User: The target is the bacterial co-chaperonin GroES.

Target sequence: MKLVPLGDRVVLKQMEAEETTKSGIVLPGQSKEKPQQAEVVAVGPGTEDVKMEVKKGDMVIYSKYAGTEVKLEKEEYIIVKQSDILAVVK

Starting antibody Fv, numbered sequentially along each chain: VH: EVQLVQSGAEVKKPGSSVKVSCKASGGSFSLLAVSWVRQAPGQGLEWMGGIMSIFGDINYAQKFQGRVTITADESTSTAYMELSSLRSEDTAVYYCARRPPSYYDTPLESWGQGTLVTVSS VL: NFMLTQPHSVSESPGKTVTISCTRSSGSIGSNLVYWYQQRPGSAPTTVIYRNNKRPSGVPDRFSGSIDSSSNSASLTISGLKTEDEADYYCQSADWSIHVIVFGGGTKLTVL

Computed backbone of the complex, before any changes:
């Protein structure tokens, strides 16, 4: 099976967040709506109006509520439009 | 639970090629990502390359670029590693290992039993 | 494009604690996750630590992993050493910028 994004879509694999401090203690009240960090695993061909700017292997920050979750053989992915990607982490 | 079964040991002449197979079985499983790792006698583990077949991505270690070809057949749940222009220093146990299809989360979760390839005159 | 350096060998007595280091030559140790494998003679490696400091099911809690940013290294710590812990140990990480996996050179643990 291949998962191939269409148009200006990008397939992301969400990074597991580290919620602890160096001491291993989770601070109370730190649960807030944050942009999510993910790796780009596939990139669509773009559209007439949208040139793709991300590439496979990029680490990105994307809008938390963006995209559609997809589960394939116990692996979880998120399919977003490129416009929902806020930044590439360098 | 995933099980990886590799093809049997091989004895090869210098200058020839070897193709090692790695068949996955167990549960509702397909090969999403596989790495190949070798170990010469008395030596450490050496990553050769891998395939993320779900995204059509293949990466090779620079040392093996041009000599190694990694492929997969989804219909048989089998990955292959072919090493050409064999030399005596290519004598090693060759392992396949399953991993998640990720650039950052790279555990080698299940290992095949290993395939001994001996290169001698 | 980095190397992971481990001591060639370490030894310690049963019941004691040993720490095996894994030092990254360039770039930050924290840029990618670190994994540890145990290998006994004639066998394929098995995972003892994944994602820096987590144990797979069935691995005793005397095995622990840690990251030290100041020395740019990862460590595998084995407390309460048993003779069955005698094996080769490898750290592993990746270089996300070129999509490759990197192993440390391996450490032979002898339990005297």

Model: All structures and mutation effects here are computed predictions, not measurements.

User: What do heavy-chain F29S in CDR-H1 and S53A in CDR-H2 do together?

Model: The modelled interface improves, and this variant becomes the current lead. Unlike the start, it settles into a credible position on GroES. Heavy-chain Ser29 makes no lasting contact and Ala53 only grazes target Met1 and Lys2, so the contacts neither explain the gain nor single out either mutation.

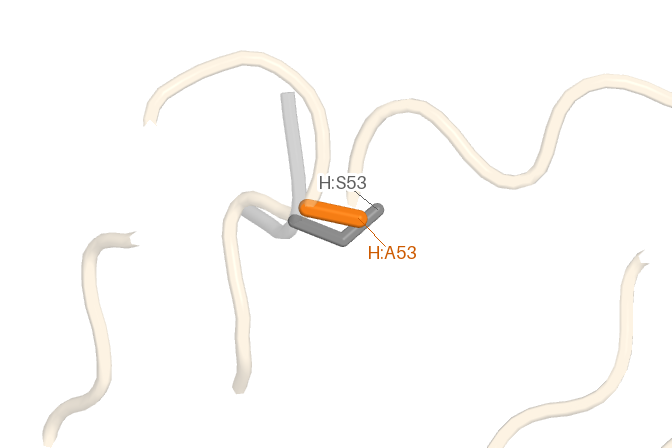
Heavy-chain S53A, with the old side chain gray and the new orange; target residues, blue in close-ups, are too distant to appear. Throughout, dashed lines are the polar contacts of just the one model drawn; some don't hold up in repeat predictions, and the text doesn't count them.

User: What about heavy-chain S102I, in CDR-H3?

Model: The modelled interface deteriorates sharply. Serine rests against target Lys13 and hydrogen-bonds to Glu39, whereas with isoleucine the antibody cannot be placed reliably. A branched hydrocarbon probably suits this charged spot poorly.

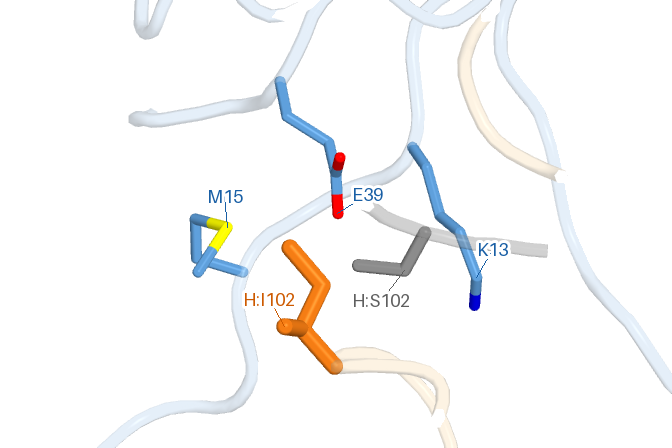
Heavy-chain S102I, overlaid on the earlier pose, with target Lys13, Met15 and Glu39.

User: And heavy-chain G56D, in CDR-H2?

Model: It is expected to enhance affinity and joins the current lead. Glycine has no stable contact, while aspartate lies against target Lys2 and forms a salt bridge with it. That charge pairing likely supplies the gain.

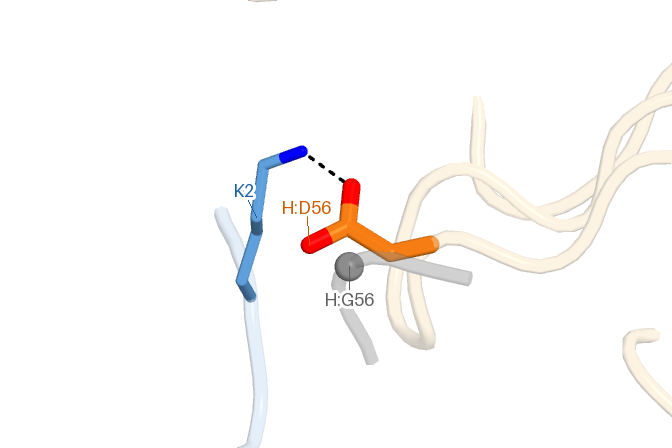
Heavy-chain G56D beside target Lys2.

User: How does heavy-chain Y103L fare alongside light-chain S31R?

Model: The modelled interaction gets much weaker. In CDR-H3, leucine keeps tyrosine's backbone hydrogen bond to target Glu39 and its contact with Lys56, but loses Val41 and Gly57. In CDR-L1, arginine replaces an unengaged serine and hydrogen-bonds to the backbone of target Lys90. Heavy-chain Ser30 also stops touching target Glu73. Losing the ring is a plausible cause, though the pair doesn't isolate it.

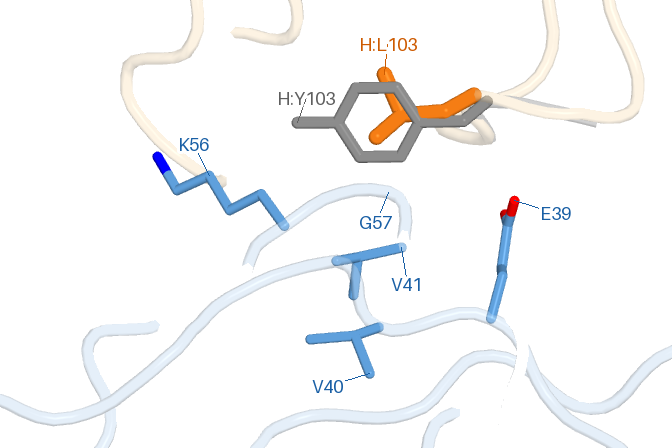
Heavy-chain Y103L with target Glu39, Val41, Lys56 and Gly57.

User: What happens with heavy-chain F55W, in CDR-H2?

Model: A large drop in affinity is expected. Phenylalanine nestles among target Leu3, Val11, Val41, Ala42 and Tyr77, and its backbone hydrogen-bonds to Lys56. With tryptophan, no dependable arrangement emerges, suggesting that this hydrophobic patch cannot fit the larger ring.

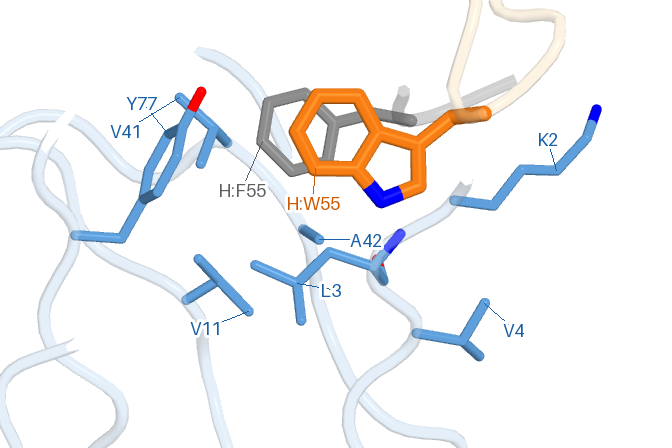
Heavy-chain F55W, overlaid on the earlier pose, with target Leu3, Val11, Val41, Ala42 and Tyr77.

User: What if heavy-chain A53S restores the serine?

Model: The modelled interface is essentially unchanged, and alanine stays. Both residues merely brush target Met1 and Lys2. This hints that heavy-chain F29S matters more in the first pair, although the background now includes G56D.

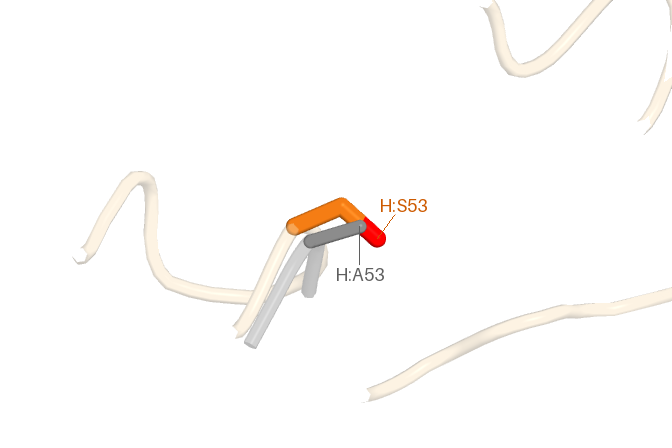
Heavy-chain A53S, with no target residue near enough to draw.

User: And light-chain N32P with L33I, in CDR-L1?

Model: Predicted affinity holds about level, so neither is kept. Light-chain position 32 has no persistent contact either way, and isoleucine loses only leucine's faint touch on target Glu19.

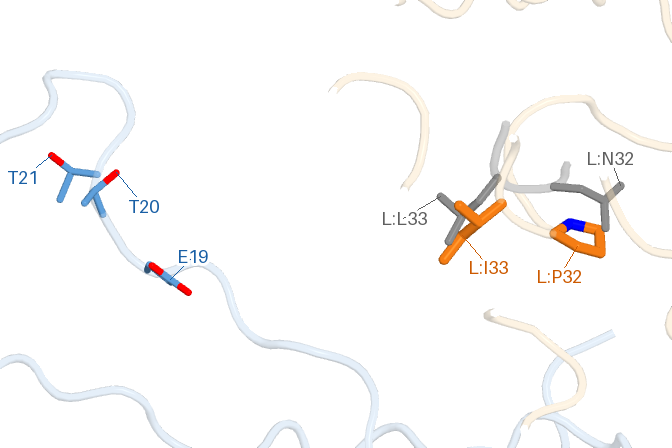
Light-chain N32P and L33I with target Glu19, Thr20 and Thr21.

User: What does heavy-chain A53F do?

Model: The modelled interaction stays much the same. Alanine skims target Met1 and Lys2, and phenylalanine skims only Lys2, apparently finding no surface to bury its ring against.

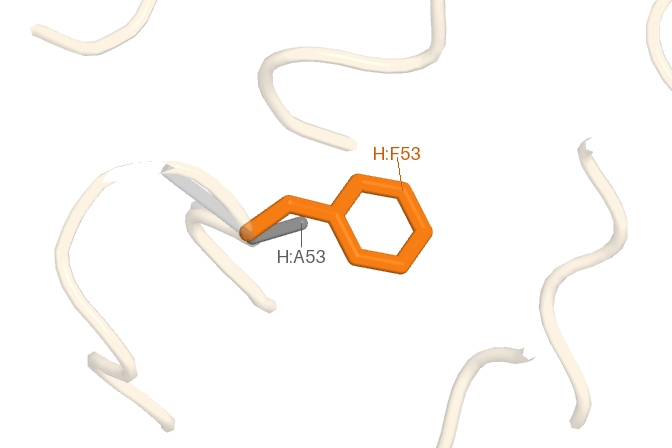
Heavy-chain A53F, with no target residue in drawing range.

User: How about light-chain W96R, in CDR-L3?

Model: The modelled interaction gets much stronger, and the current lead takes on this mutation. Tryptophan has no consistent contact, but arginine hydrogen-bonds to the backbone of target Gly57 and lies against Met59. Its flexible stem and hydrogen-donating tip seem well matched to a methionine beside an accessible carbonyl.

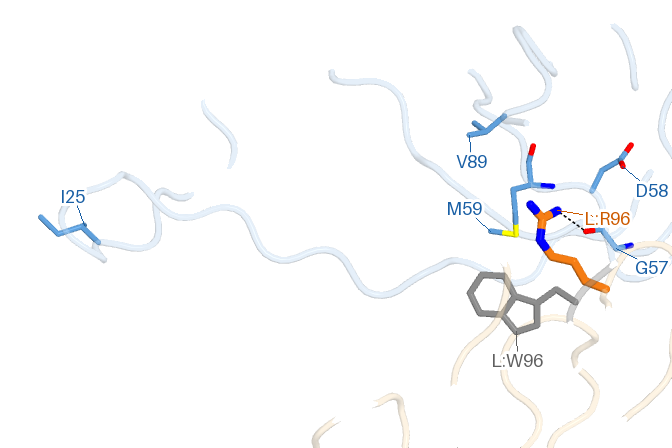
Light-chain W96R with target Gly57, Asp58 and Met59.

User: What follows from heavy-chain I54Y, in CDR-H2?

Model: It is expected to reduce affinity. The backbone-to-backbone hydrogen bond with target Leu3 survives, but the side chain trades Leu3 and Tyr77 for Met1, Leu72 and Glu73. Although heavy-chain Tyr103 gains packing against target Glu39, isoleucine's original hydrophobic fit appears more valuable.

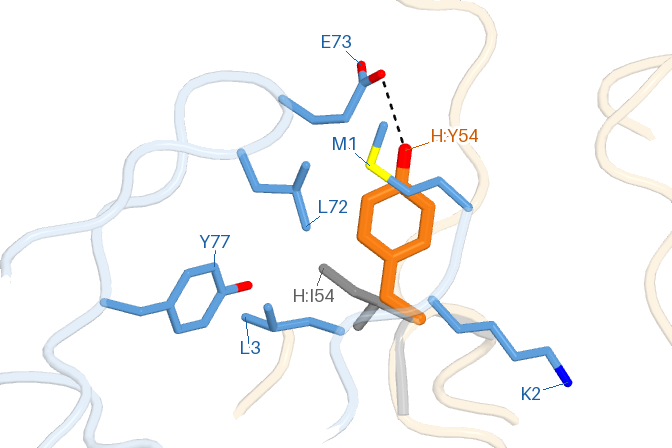
Heavy-chain I54Y with target Met1, Leu3, Leu72, Glu73 and Tyr77.

User: And heavy-chain Y103Q?

Model: The modelled interface deteriorates greatly. Glutamine retains the backbone hydrogen bond to target Glu39 and contact with Gly57, but gives up Val41 and Lys56. Like leucine, it covers only part of the surface that tyrosine spans, which suggests the broad ring matters.

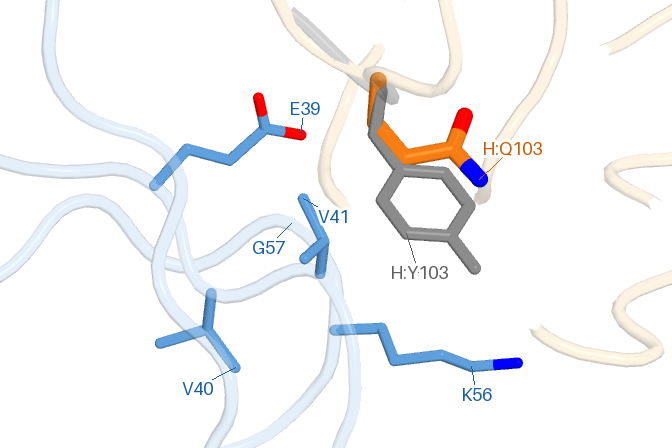
Heavy-chain Y103Q with target Glu39, Val41, Lys56 and Gly57.

User: What if heavy-chain P101V accompanies Y103Q in CDR-H3?

Model: The modelled interaction is far weaker than the current lead's, and the antibody shifts. Valine keeps proline's contact with target Lys13 but loses Glu75. Glutamine leaves tyrosine's patch for target Lys13 and Glu39, hydrogen-bonding to the latter. Heavy-chain Ser102 loses its bond to target Glu39, and heavy-chain Tyr104 leaves target Met15 and Met59. New contacts from heavy-chain Leu31 and Ala53 evidently don't compensate. Since Y103Q is very costly alone, valine's share is unclear.

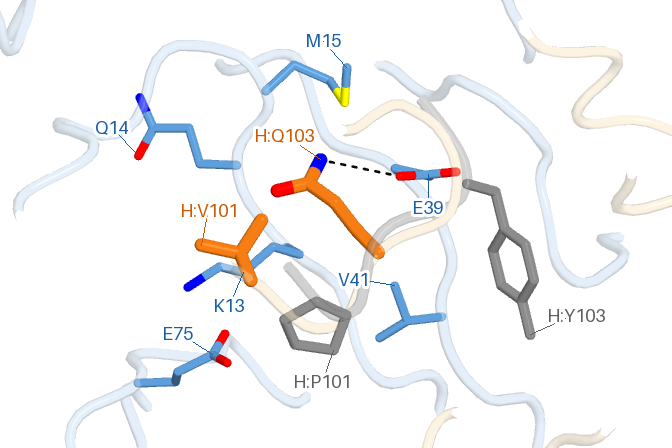
Heavy-chain P101V and Y103Q, the old binder overlaid on the new pose, with target Lys13, Glu39, Val41 and Glu75.

User: How does heavy-chain Y104L, in the same loop, fare?

Model: Expected affinity falls. Leucine preserves the backbone hydrogen bond to target Glu39 and contact with Met59, but loses Met15. It adds packing against Glu39, and heavy-chain Ile54 reaches target Leu72, yet an aromatic ring touching both methionines seems preferable.

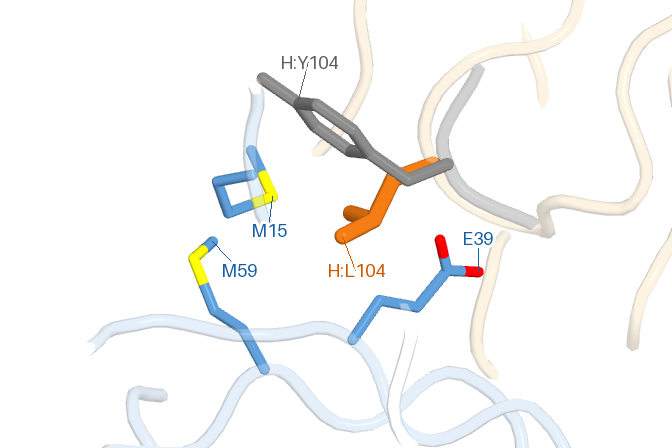
Heavy-chain Y104L with target Met15, Glu39 and Met59.

User: What about light-chain H99D, in CDR-L3?

Model: The modelled interaction gets weaker. Histidine leans on target Lys56 and hydrogen-bonds to its backbone, whereas aspartate makes no lasting contact despite its complementary charge, perhaps because it is too short. Light-chain Arg96 gains packing against target Gly57, but heavy-chain Ser30 and Phe55 lose theirs against target Glu73 and Val11, respectively.

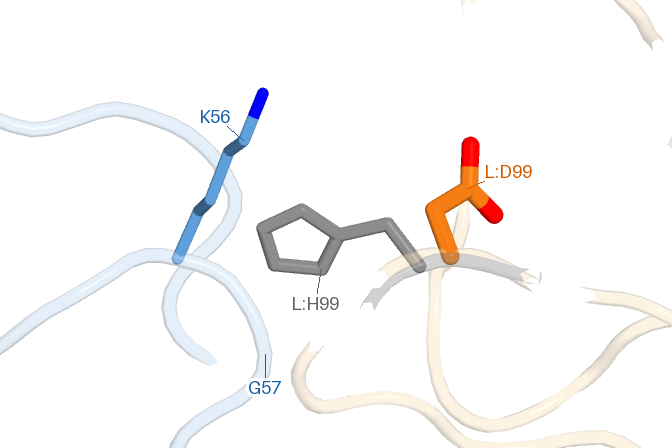
Light-chain H99D with target Lys56 and Gly57.

User: And heavy-chain S102W?

Model: This is expected to reduce affinity severely. Tryptophan touches target Lys13 and Glu75 but lacks serine's hydrogen bond to Glu39. Its bulk may also disturb the surrounding fit: despite gains elsewhere in CDR-H2, heavy-chain Ile54 and Tyr103 part from target Tyr77 and Val41, respectively.

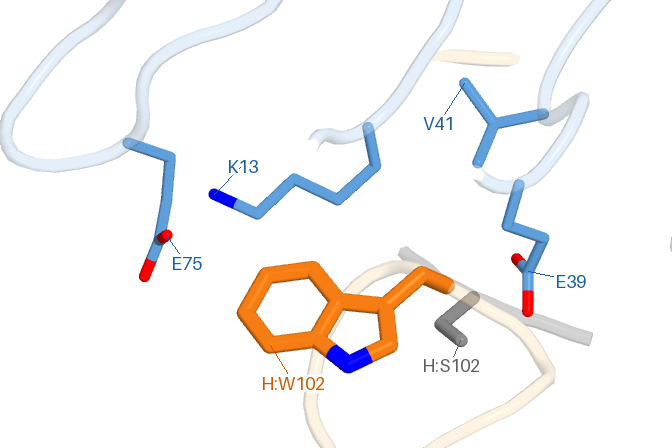
Heavy-chain S102W with target Lys13, Glu39, Val41 and Glu75.

User: What does heavy-chain A53V do?

Model: It leaves the modelled interface about as it is. Valine, like alanine, makes only glancing contact with target Met1 and Lys2, consistent with a tolerant position at the rim.

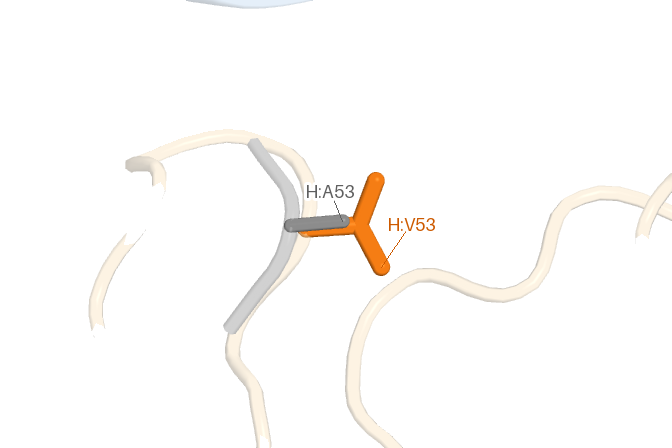
Heavy-chain A53V, with no target residue close enough to show.

User: And heavy-chain S102K?

Model: The modelled interaction weakens greatly. Lysine lies against target Lys13 and Glu39 and forms a salt bridge with Glu16, while heavy-chain Ala53 gains a backbone hydrogen bond to target Lys2. Serine's bond to Glu39 is gone, however. Taken with isoleucine and tryptophan, this suggests the site needs serine's small size, its hydroxyl, or both.

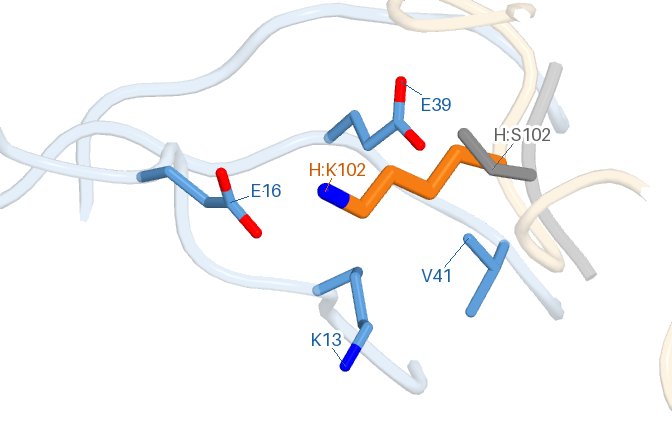
Heavy-chain S102K with target Lys13, Glu16, Glu39 and Val41.

User: Which variant is best overall?

Model: The one carrying heavy-chain F29S, S53A and G56D with light-chain W96R. Its interface is confidently predicted and far better than the start's.

Its sequence: VH: EVQLVQSGAEVKKPGSSVKVSCKASGGSSSLLAVSWVRQAPGQGLEWMGGIMAIFDDINYAQKFQGRVTITADESTSTAYMELSSLRSEDTAVYYCARRPPSYYDTPLESWGQGTLVTVSS VL: NFMLTQPHSVSESPGKTVTISCTRSSGSIGSNLVYWYQQRPGSAPTTVIYRNNKRPSGVPDRFSGSIDSSSNSASLTISGLKTEDEADYYCQSADRSIHVIVFGGGTKLTVL

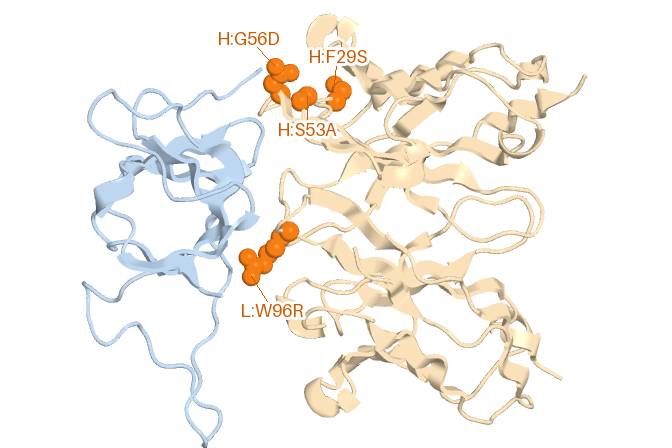
The final complex, target pale blue and binder pale orange, with side chains that differ from the start as orange spheres.

User: What does GroES want from a binder?

Model: The predictions favor closely fitting hydrophobic side chains in CDR-H2: heavy-chain Ile54 and Phe55 against target Leu3 and Tyr77, with the phenyl ring also reaching Val11, Val41 and Ala42. Beside them, acidic heavy-chain Asp56 and Asp57 pair with target Lys2 and Lys56.

In CDR-H3, they favor small, polar heavy-chain Ser102 and aromatic Tyr103 and Tyr104, all hydrogen-bonded to target Glu39, the tyrosines through their backbones. In CDR-L3, they favor hydrogen-bond donors, light-chain Arg96 and His99, that reach the target backbone at Gly57 and Lys56.

Heavy-chain position 53 and light-chain positions 32 and 33 tolerate the substitutions tried. The predictions argue against extra bulk at heavy-chain 54, 55 or 102, removing the rings at heavy-chain 103 or 104, and giving up an existing hydrogen bond for a possible charge pair.